# Fitting a nanobody to a RelE/ParE family toxin

The chemical problem at this site was to cover exposed hydrocarbon while accommodating the charged groups around it. The target, a bacterial toxin of the type II toxin-antitoxin RelE/ParE family, offered a mixed surface of helix, strand and loop, and the binder was a nanobody. All structures and effects on binding described here came from structure prediction, not from the bench.

Target sequence: MSYKIIPTEYFKQQVRRLQKSYPHIRNDLKGLSKILRQNHKAGRALGRGIYKIRLKSSDIPKGKRGGYRVITYVVDEEQKIRLLTIYIKPKKTTITDDEIMRIVQKEGLI

Starting nanobody: QVQLVESGGGLVQAGGSLRLSCAASGSISSFRFTGWYRQAPGKQRELVAAILSGLSAYYADSVKGRFTLSRDNAKNTVYLQMNSLKPEDTAVYYCNVMGGGSYWGQGTQVTVSS

Predicted starting complex, target first:
Amino acid sequence: MSYKIIPTEYFKQQVRRLQKSYPHIRNDLKGLSKILRQNHKAGRALGRGIYKIRLKSSDIPKGKRGGYRVITYVVDEEQKIRLLTIYIKPKKTTITDDEIMRIVQKEGLI
Amino acid sequence: QVQLVESGGGLVQAGGSLRLSCAASGSISSFRFTGWYRQAPGKQRELVAAILSGLSAYYADSVKGRFTLSRDNAKNTVYLQMNSLKPEDTAVYYCNVMGGGSYWGQGTQVTVSS
């Protein structure tokens, strides 16, 4: 059984904001779907069901550090992968547990 | 099937403390979400404190520094320690756990008098 990948409204909003500076972000995100279809728990676990995935940005010059970070929320009981947010290093270096909970709450996922 | 029983509510003077308990009939360590909500008369239910997927405990801004959430997995019980209580904390408090389903207690009344 395959998991359904569902972007949250907050995630879509962050993509629109990043696209102003990173115009190829939507092409870069096509690879994310392939990763998640092979492994719905891809990335580094931040908590049970919450993961951080690193994704290269084609708009960052080769040899420079940085890239997107995508936060996913995997609910095995529903077989769903929610894309909670995306940010780019170095503009944002980390995301807090409070920020994640506020997104989950605002999106009605709890 | 999980049943939840809240206790520890009651009437307390402003500035006082109460400890709410939520005892579960099954293991709570397997749930991705455990939390407390409250609902005052005529208000929408609001999340007060919660633990999601092993993240740090979340608290609503109105209760940060005054309320502390904890779990005792051996007793299958979730606690909410409420200190420095204010009249605006008056509400029915509900325990909620989520995993294979969403389970709610019946609620416990907290009334804070001035």

Both chains are numbered sequentially, without an antibody numbering scheme. At the start, the nanobody's CDR2 lay across the target's I50 and the helix running from D97 to Q105. CDR1 reached the target's R48, Y73 and E77, and CDR3 touched its I110. Each design was built on, and compared with, the best so far, called the reference.

## The helix face and the flanking loops

With Y58F in CDR2, the modelled interface improved. The tyrosine had rested on the target's M101 and hydrogen-bonded to Q105. Phenylalanine gave up that bond, kept M101 and also packed against R102, suggesting that the ring mattered more than its hydroxyl. This design became the reference.

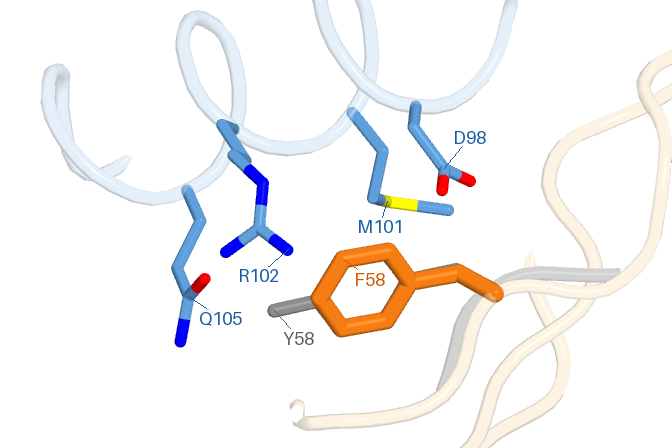
Y58F beside the target's D98, M101, R102 and Q105, with the old side chain gray, the new one orange and target residues blue. Here and below, any dashes link polar atoms that lie close in one sampled model; the text follows the consensus of the predictions, so the two can differ.

F33Y/G54H/G99K was predicted to bind far worse, and the reference stayed. The binder's F33 had sat against the target's M101 and I110, G54 had no consistent partner, and G99 only grazed the target's E77. The variant had no reliable placement on the toxin. A hydroxyl among nonpolar groups or crowding at a former glycine might have been responsible.

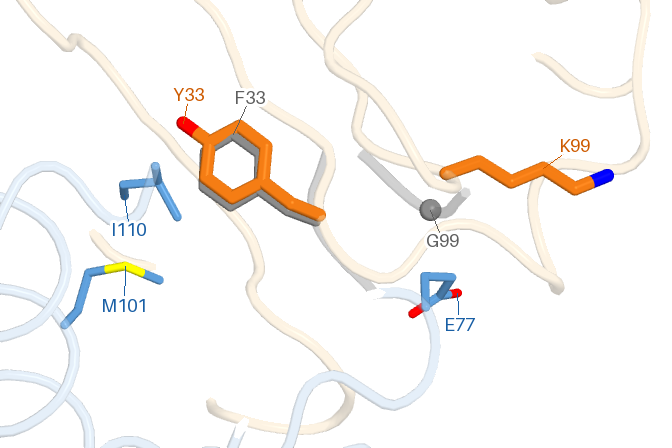
F33Y and G99K with the target's E77, M101 and I110.

## CDR2 between the R48 loop and the helix

Predicted affinity fell sharply with S30W/S53D/L55M, which was discarded. The binder's S30 and S53 had both hydrogen-bonded to the target's R48, while L55 nestled among L46, I50, D97 and I100. No dependable complex emerged. Aspartate might seem a natural partner for arginine, but the hydrogen bonds from S53 went to the backbone of R48, where a negative charge would probably offer little.

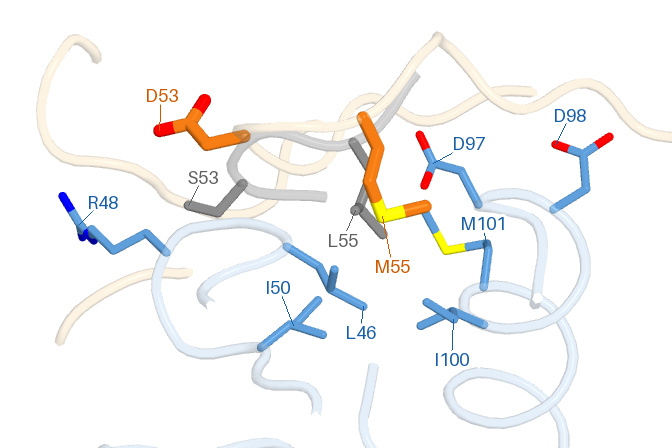
L55M and S53D, laid onto the earlier pose, near the target's L46, R48, I50, D97 and I100.

S53T/S56E/Y59H was also expected to reduce affinity greatly and was dropped. Besides altering the binder's contact with R48, it replaced S56, which had hydrogen-bonded to the target's D97; Y59 had made no regular contact. The binding mode became uncertain. Glutamate beside an aspartate was a plausible liability, though it was not tested alone.

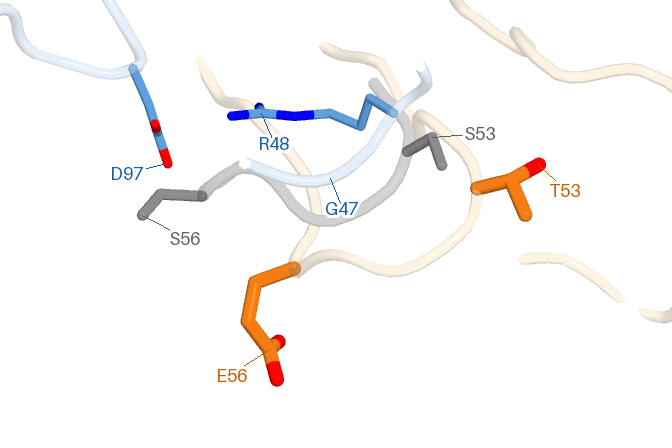
S53T and S56E with the target's G47, R48 and D97.

The single replacement L55V made the modelled interface deteriorate severely, leaving no trustworthy pose, and was rejected. Valine is hydrophobic like leucine, but shorter and branched next to the backbone. It probably could not fill the space among the target's L46, I50, D97 and I100, so shape seemed to matter here as well as hydrophobicity.

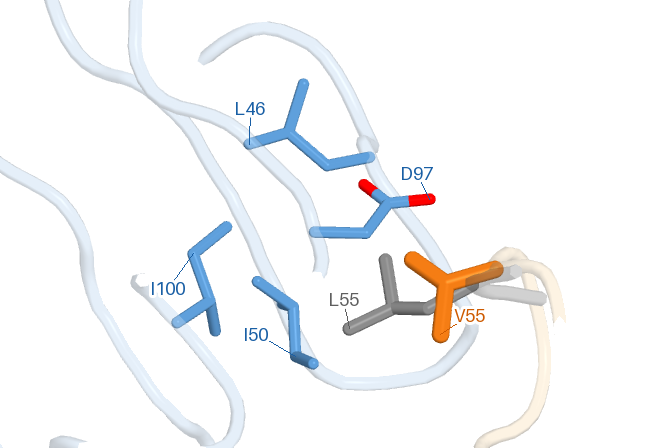
L55V, laid onto the earlier pose, among the target's L46, I50, D97 and I100.

## Around the target's M101

For F58M, predicted affinity fell, and phenylalanine was retained. Methionine still lay against the target's M101 and R102, and the binder's S29 gained a backbone hydrogen bond to R48. However, the binder's F33 lost touch with M101, and its framework K64 lost a salt bridge to D98. A flat, rigid ring may have seated the nanobody better than a flexible chain.

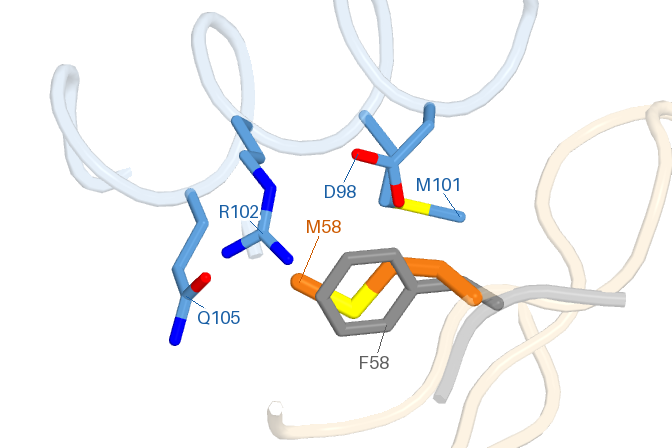
F58M beside the target's D98, M101, R102 and Q105.

L55M/F58L/Y59P was predicted to bind much worse and went no further. It removed both the leucine beside the target's I50 and I100 and the ring on M101, and put a proline where it could distort the nanobody's backbone. With no credible complex to inspect, these effects could not be separated.

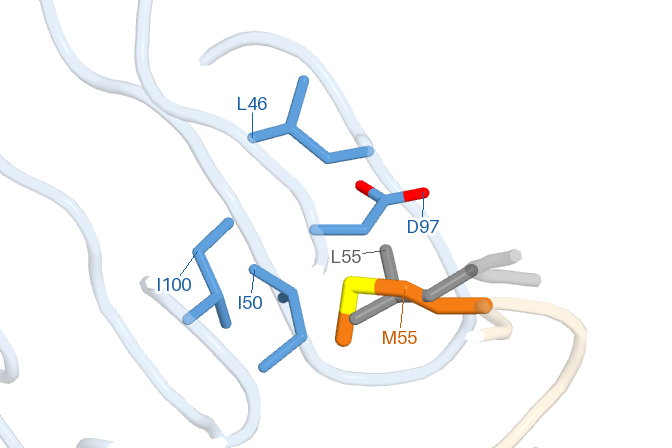
L55M with the target's L46, I50, D97 and I100.

A50M/L52Y/G101D left predicted affinity about unchanged, so the reference stood. The nanobody did, however, adopt a different pose. Its L52 had touched the target's I50, Y73, M101 and V104, whereas Y52 met R48, D97, I100 and M101. The binder's M50 spread over M101, V104 and Q105, which alanine had hardly reached. In CDR3, the new D101 formed a salt bridge with the target's K80 but also approached the like-charged E78. The new contacts apparently just offset those given up.

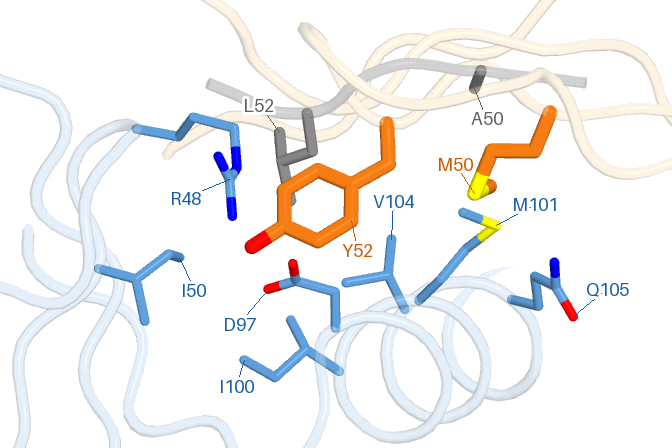
L52Y and A50M with the target's R48, I50, D97, I100, M101, V104 and Q105.

## The polar rim and CDR3

With R32V/S56K/F58Y, the modelled interface deteriorated badly, and the design was set aside without a convincing pose. Valine could reproduce neither the salt bridge from the binder's R32 to the target's E77 nor its hydrogen bond to Y73. Lysine replaced the serine bonded to D97, and position 58 returned to the less favored tyrosine. A positive charge near D97 evidently did not rescue this combination.

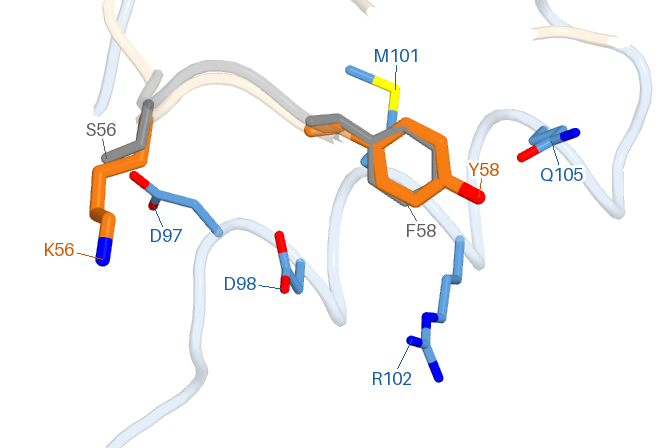
F58Y and S56K with the target's D97, D98, M101, R102 and Q105.

T34I/S53A/M98Q was expected to enhance affinity and became the reference. Alanine lost the serine's side-chain hydrogen bond but kept the backbone-to-backbone bond with the target's R48, and added packing against I50. The binder's Q98 touched I110 as methionine had, while position 34 stayed out of contact. A small nonpolar group beside I50 was an attractive explanation, but any of the three replacements could have contributed.

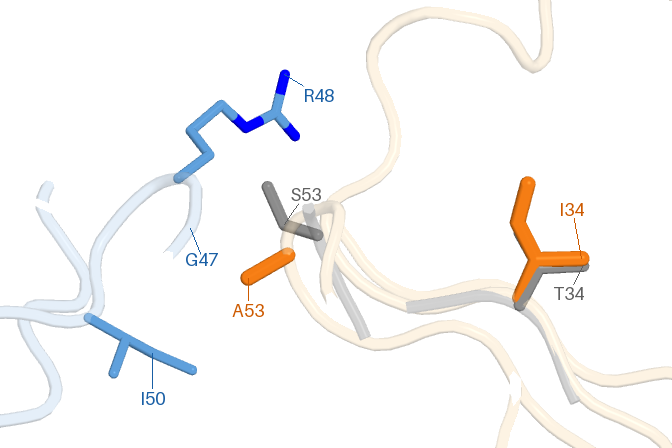
S53A and T34I with the target's G47, R48 and I50.

Predicted affinity dropped steeply for A53D/L55K/G100K, which had no well-defined pose and was not kept. It put charges at two CDR2 positions that had packed against the target's I50, and replaced the CDR3 glycine whose backbone bonded to E77. The cost of stripping water from those CDR2 charges was a likely contributor.

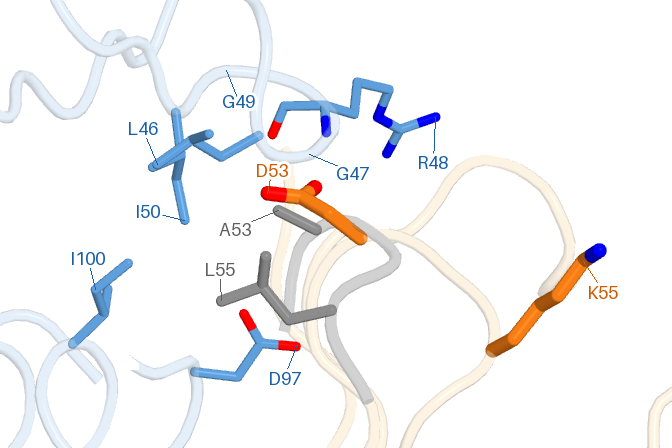
L55K and A53D, laid onto the earlier pose, near the target's L46, R48, I50, D97 and I100.

Q98E alone was predicted to bind far worse, so glutamine remained. This CDR3 side chain had leaned on the target's I110, and glutamate made no lasting contact. Since the two are nearly the same shape, and uncharged methionine had also reached I110, the negative charge was the probable cause.

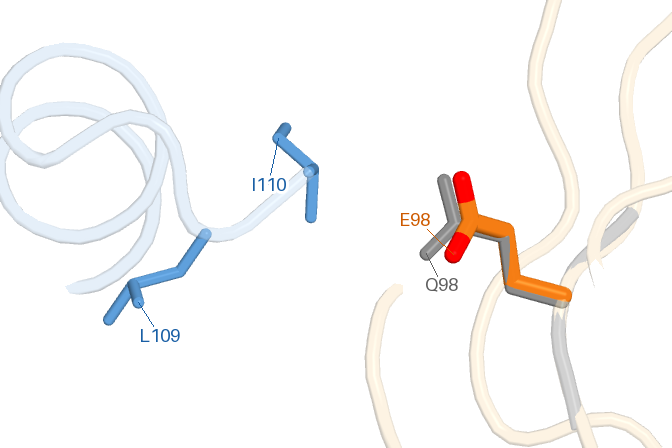
Q98E beside the target's L109 and I110.

G99K on its own made little difference to predicted affinity and was not adopted. Glycine had brushed the target's E77, but lysine formed no stable interaction with it. The binder's G100 lost its backbone bond to E77, while S56 gained packing on D97. This suggested that the earlier F33Y/G54H/G99K result owed more to its other replacements, although the reference had changed since.

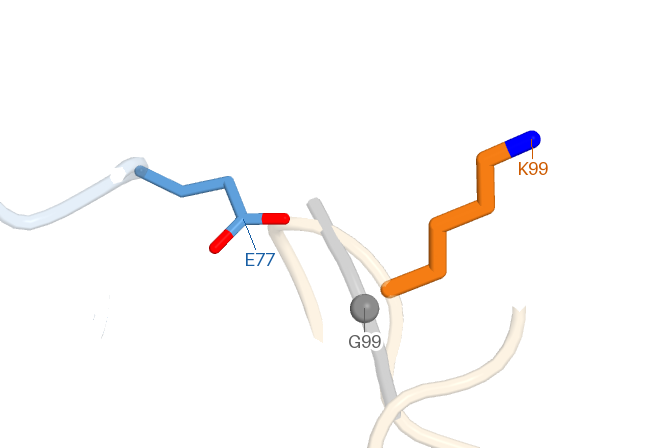
G99K near the target's E77.

## The central patch and its CDR2 neighbors

The modelled interface was about as good with A57P, and the reference was unchanged. Proline, like alanine, only skimmed the target's D98, though the neighboring binder residue S56 gained packing against D97. The loop seemed to tolerate the backbone restraint without profiting from it.

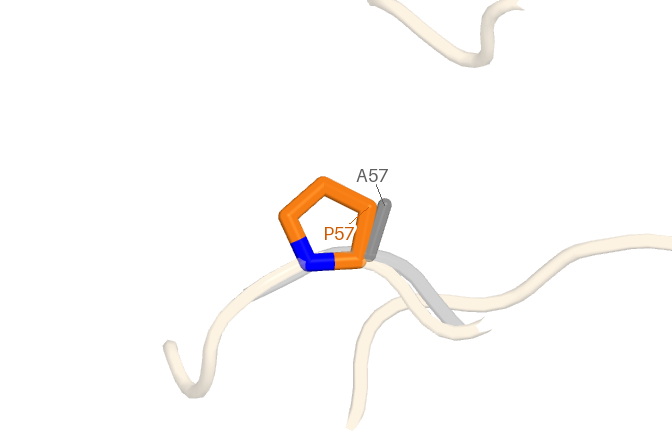
A57P, with no target residue close enough to be drawn.

Predicted affinity rose with L52F/A57P/F58W, which became the reference. In the preceding reference, L52 had touched the target's I50, M101 and V104; phenylalanine kept these and reached Y73 and I110 too. Tryptophan stayed on D98 and M101, traded R102 for Q105 and hydrogen-bonded to D98, presumably through its ring NH. P57 made no persistent contact. Elsewhere, the binder's S56 gained packing on D97, while A53 lost its packing on R48 and G100 its bond to E77. Because A57P alone had been neutral, the larger rings probably drove the gain, in unknown shares.

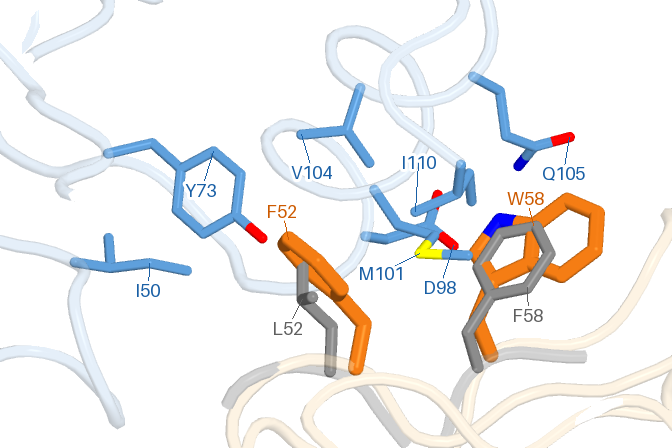
L52F and F58W against the target's I50, Y73, D98, M101, V104, Q105 and I110.

S30Y/F52R/L55R was expected to reduce affinity drastically and was abandoned. The binder's S30 had made a backbone bond to the target's R48, while F52 and L55 had covered the hydrophobic surface around I50, I100 and V104. The variant could not be placed with confidence. Despite the nearby D97, arginines were probably poor substitutes on so oily a patch.

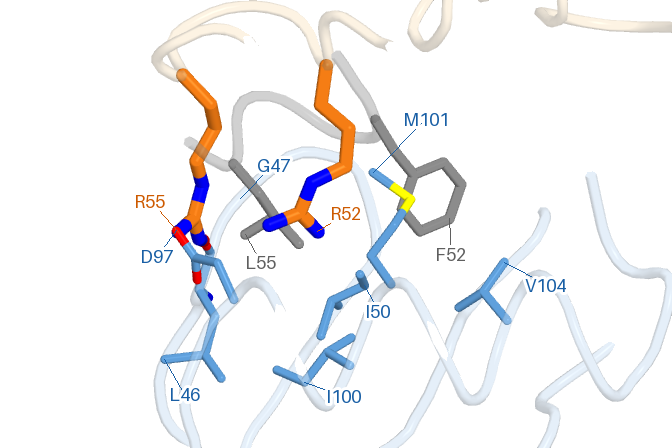
F52R and L55R with the target's L46, I50, D97, I100, M101 and V104.

With F31V/A53N/P57A, predicted affinity fell, and the reference held. Asparagine preserved the backbone bond to the target's R48 but lost alanine's contact with I50. Position 31 scarcely touched R48 before or after, and position 57 remained clear of the target. Losing I50 was the most visible explanation, though effects on loop shape could not be excluded.

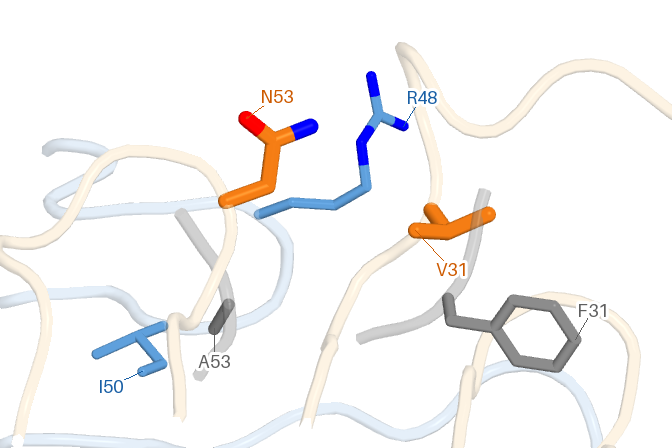
A53N and F31V with the target's R48 and I50.

## The assembled interface

The best design overall carried T34I/L52F/S53A/A57P/Y58W/M98Q relative to the start. It was predicted to bind far better than the starting nanobody, with a confidently modelled interface.

Final nanobody: QVQLVESGGGLVQAGGSLRLSCAASGSISSFRFIGWYRQAPGKQRELVAAIFAGLSPWYADSVKGRFTLSRDNAKNTVYLQMNSLKPEDTAVYYCNVQGGGSYWGQGTQVTVSS

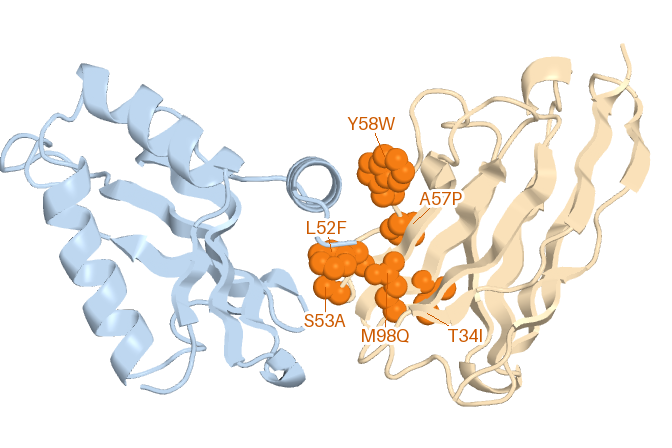
The whole final complex, with the target pale blue, the binder pale orange and side chains that differ from the start shown as orange spheres.

On this target, the predictions favored a hydrophobic center supplied by CDR2. That meant phenylalanine at binder position 52 over the target's I50, Y73, M101, V104 and I110, and leucine at 55 against I50 and I100. Position 58 did best with an aromatic ring on M101, in the end a tryptophan that also bonded to D98.

Around that center, they favored a small residue at binder position 53, whose backbone paired with the target's R48, serine at 56 for D97, and an uncharged side chain at 98 against I110. The binder's S30 and R32 also bonded to R48, and F33 and L47 touched I110 and Q105 respectively, though none was tested alone.

The clearest things to avoid were valine at binder position 55, methionine in place of the ring at 58, and a negative charge at 98. Every design that put a charge at 52, 53, 55 or 56 was also predicted to bind far worse, although always alongside other replacements. Overall, the predictions favored covering the nonpolar patch and making neutral hydrogen bonds at its rim over adding charges to match the target's.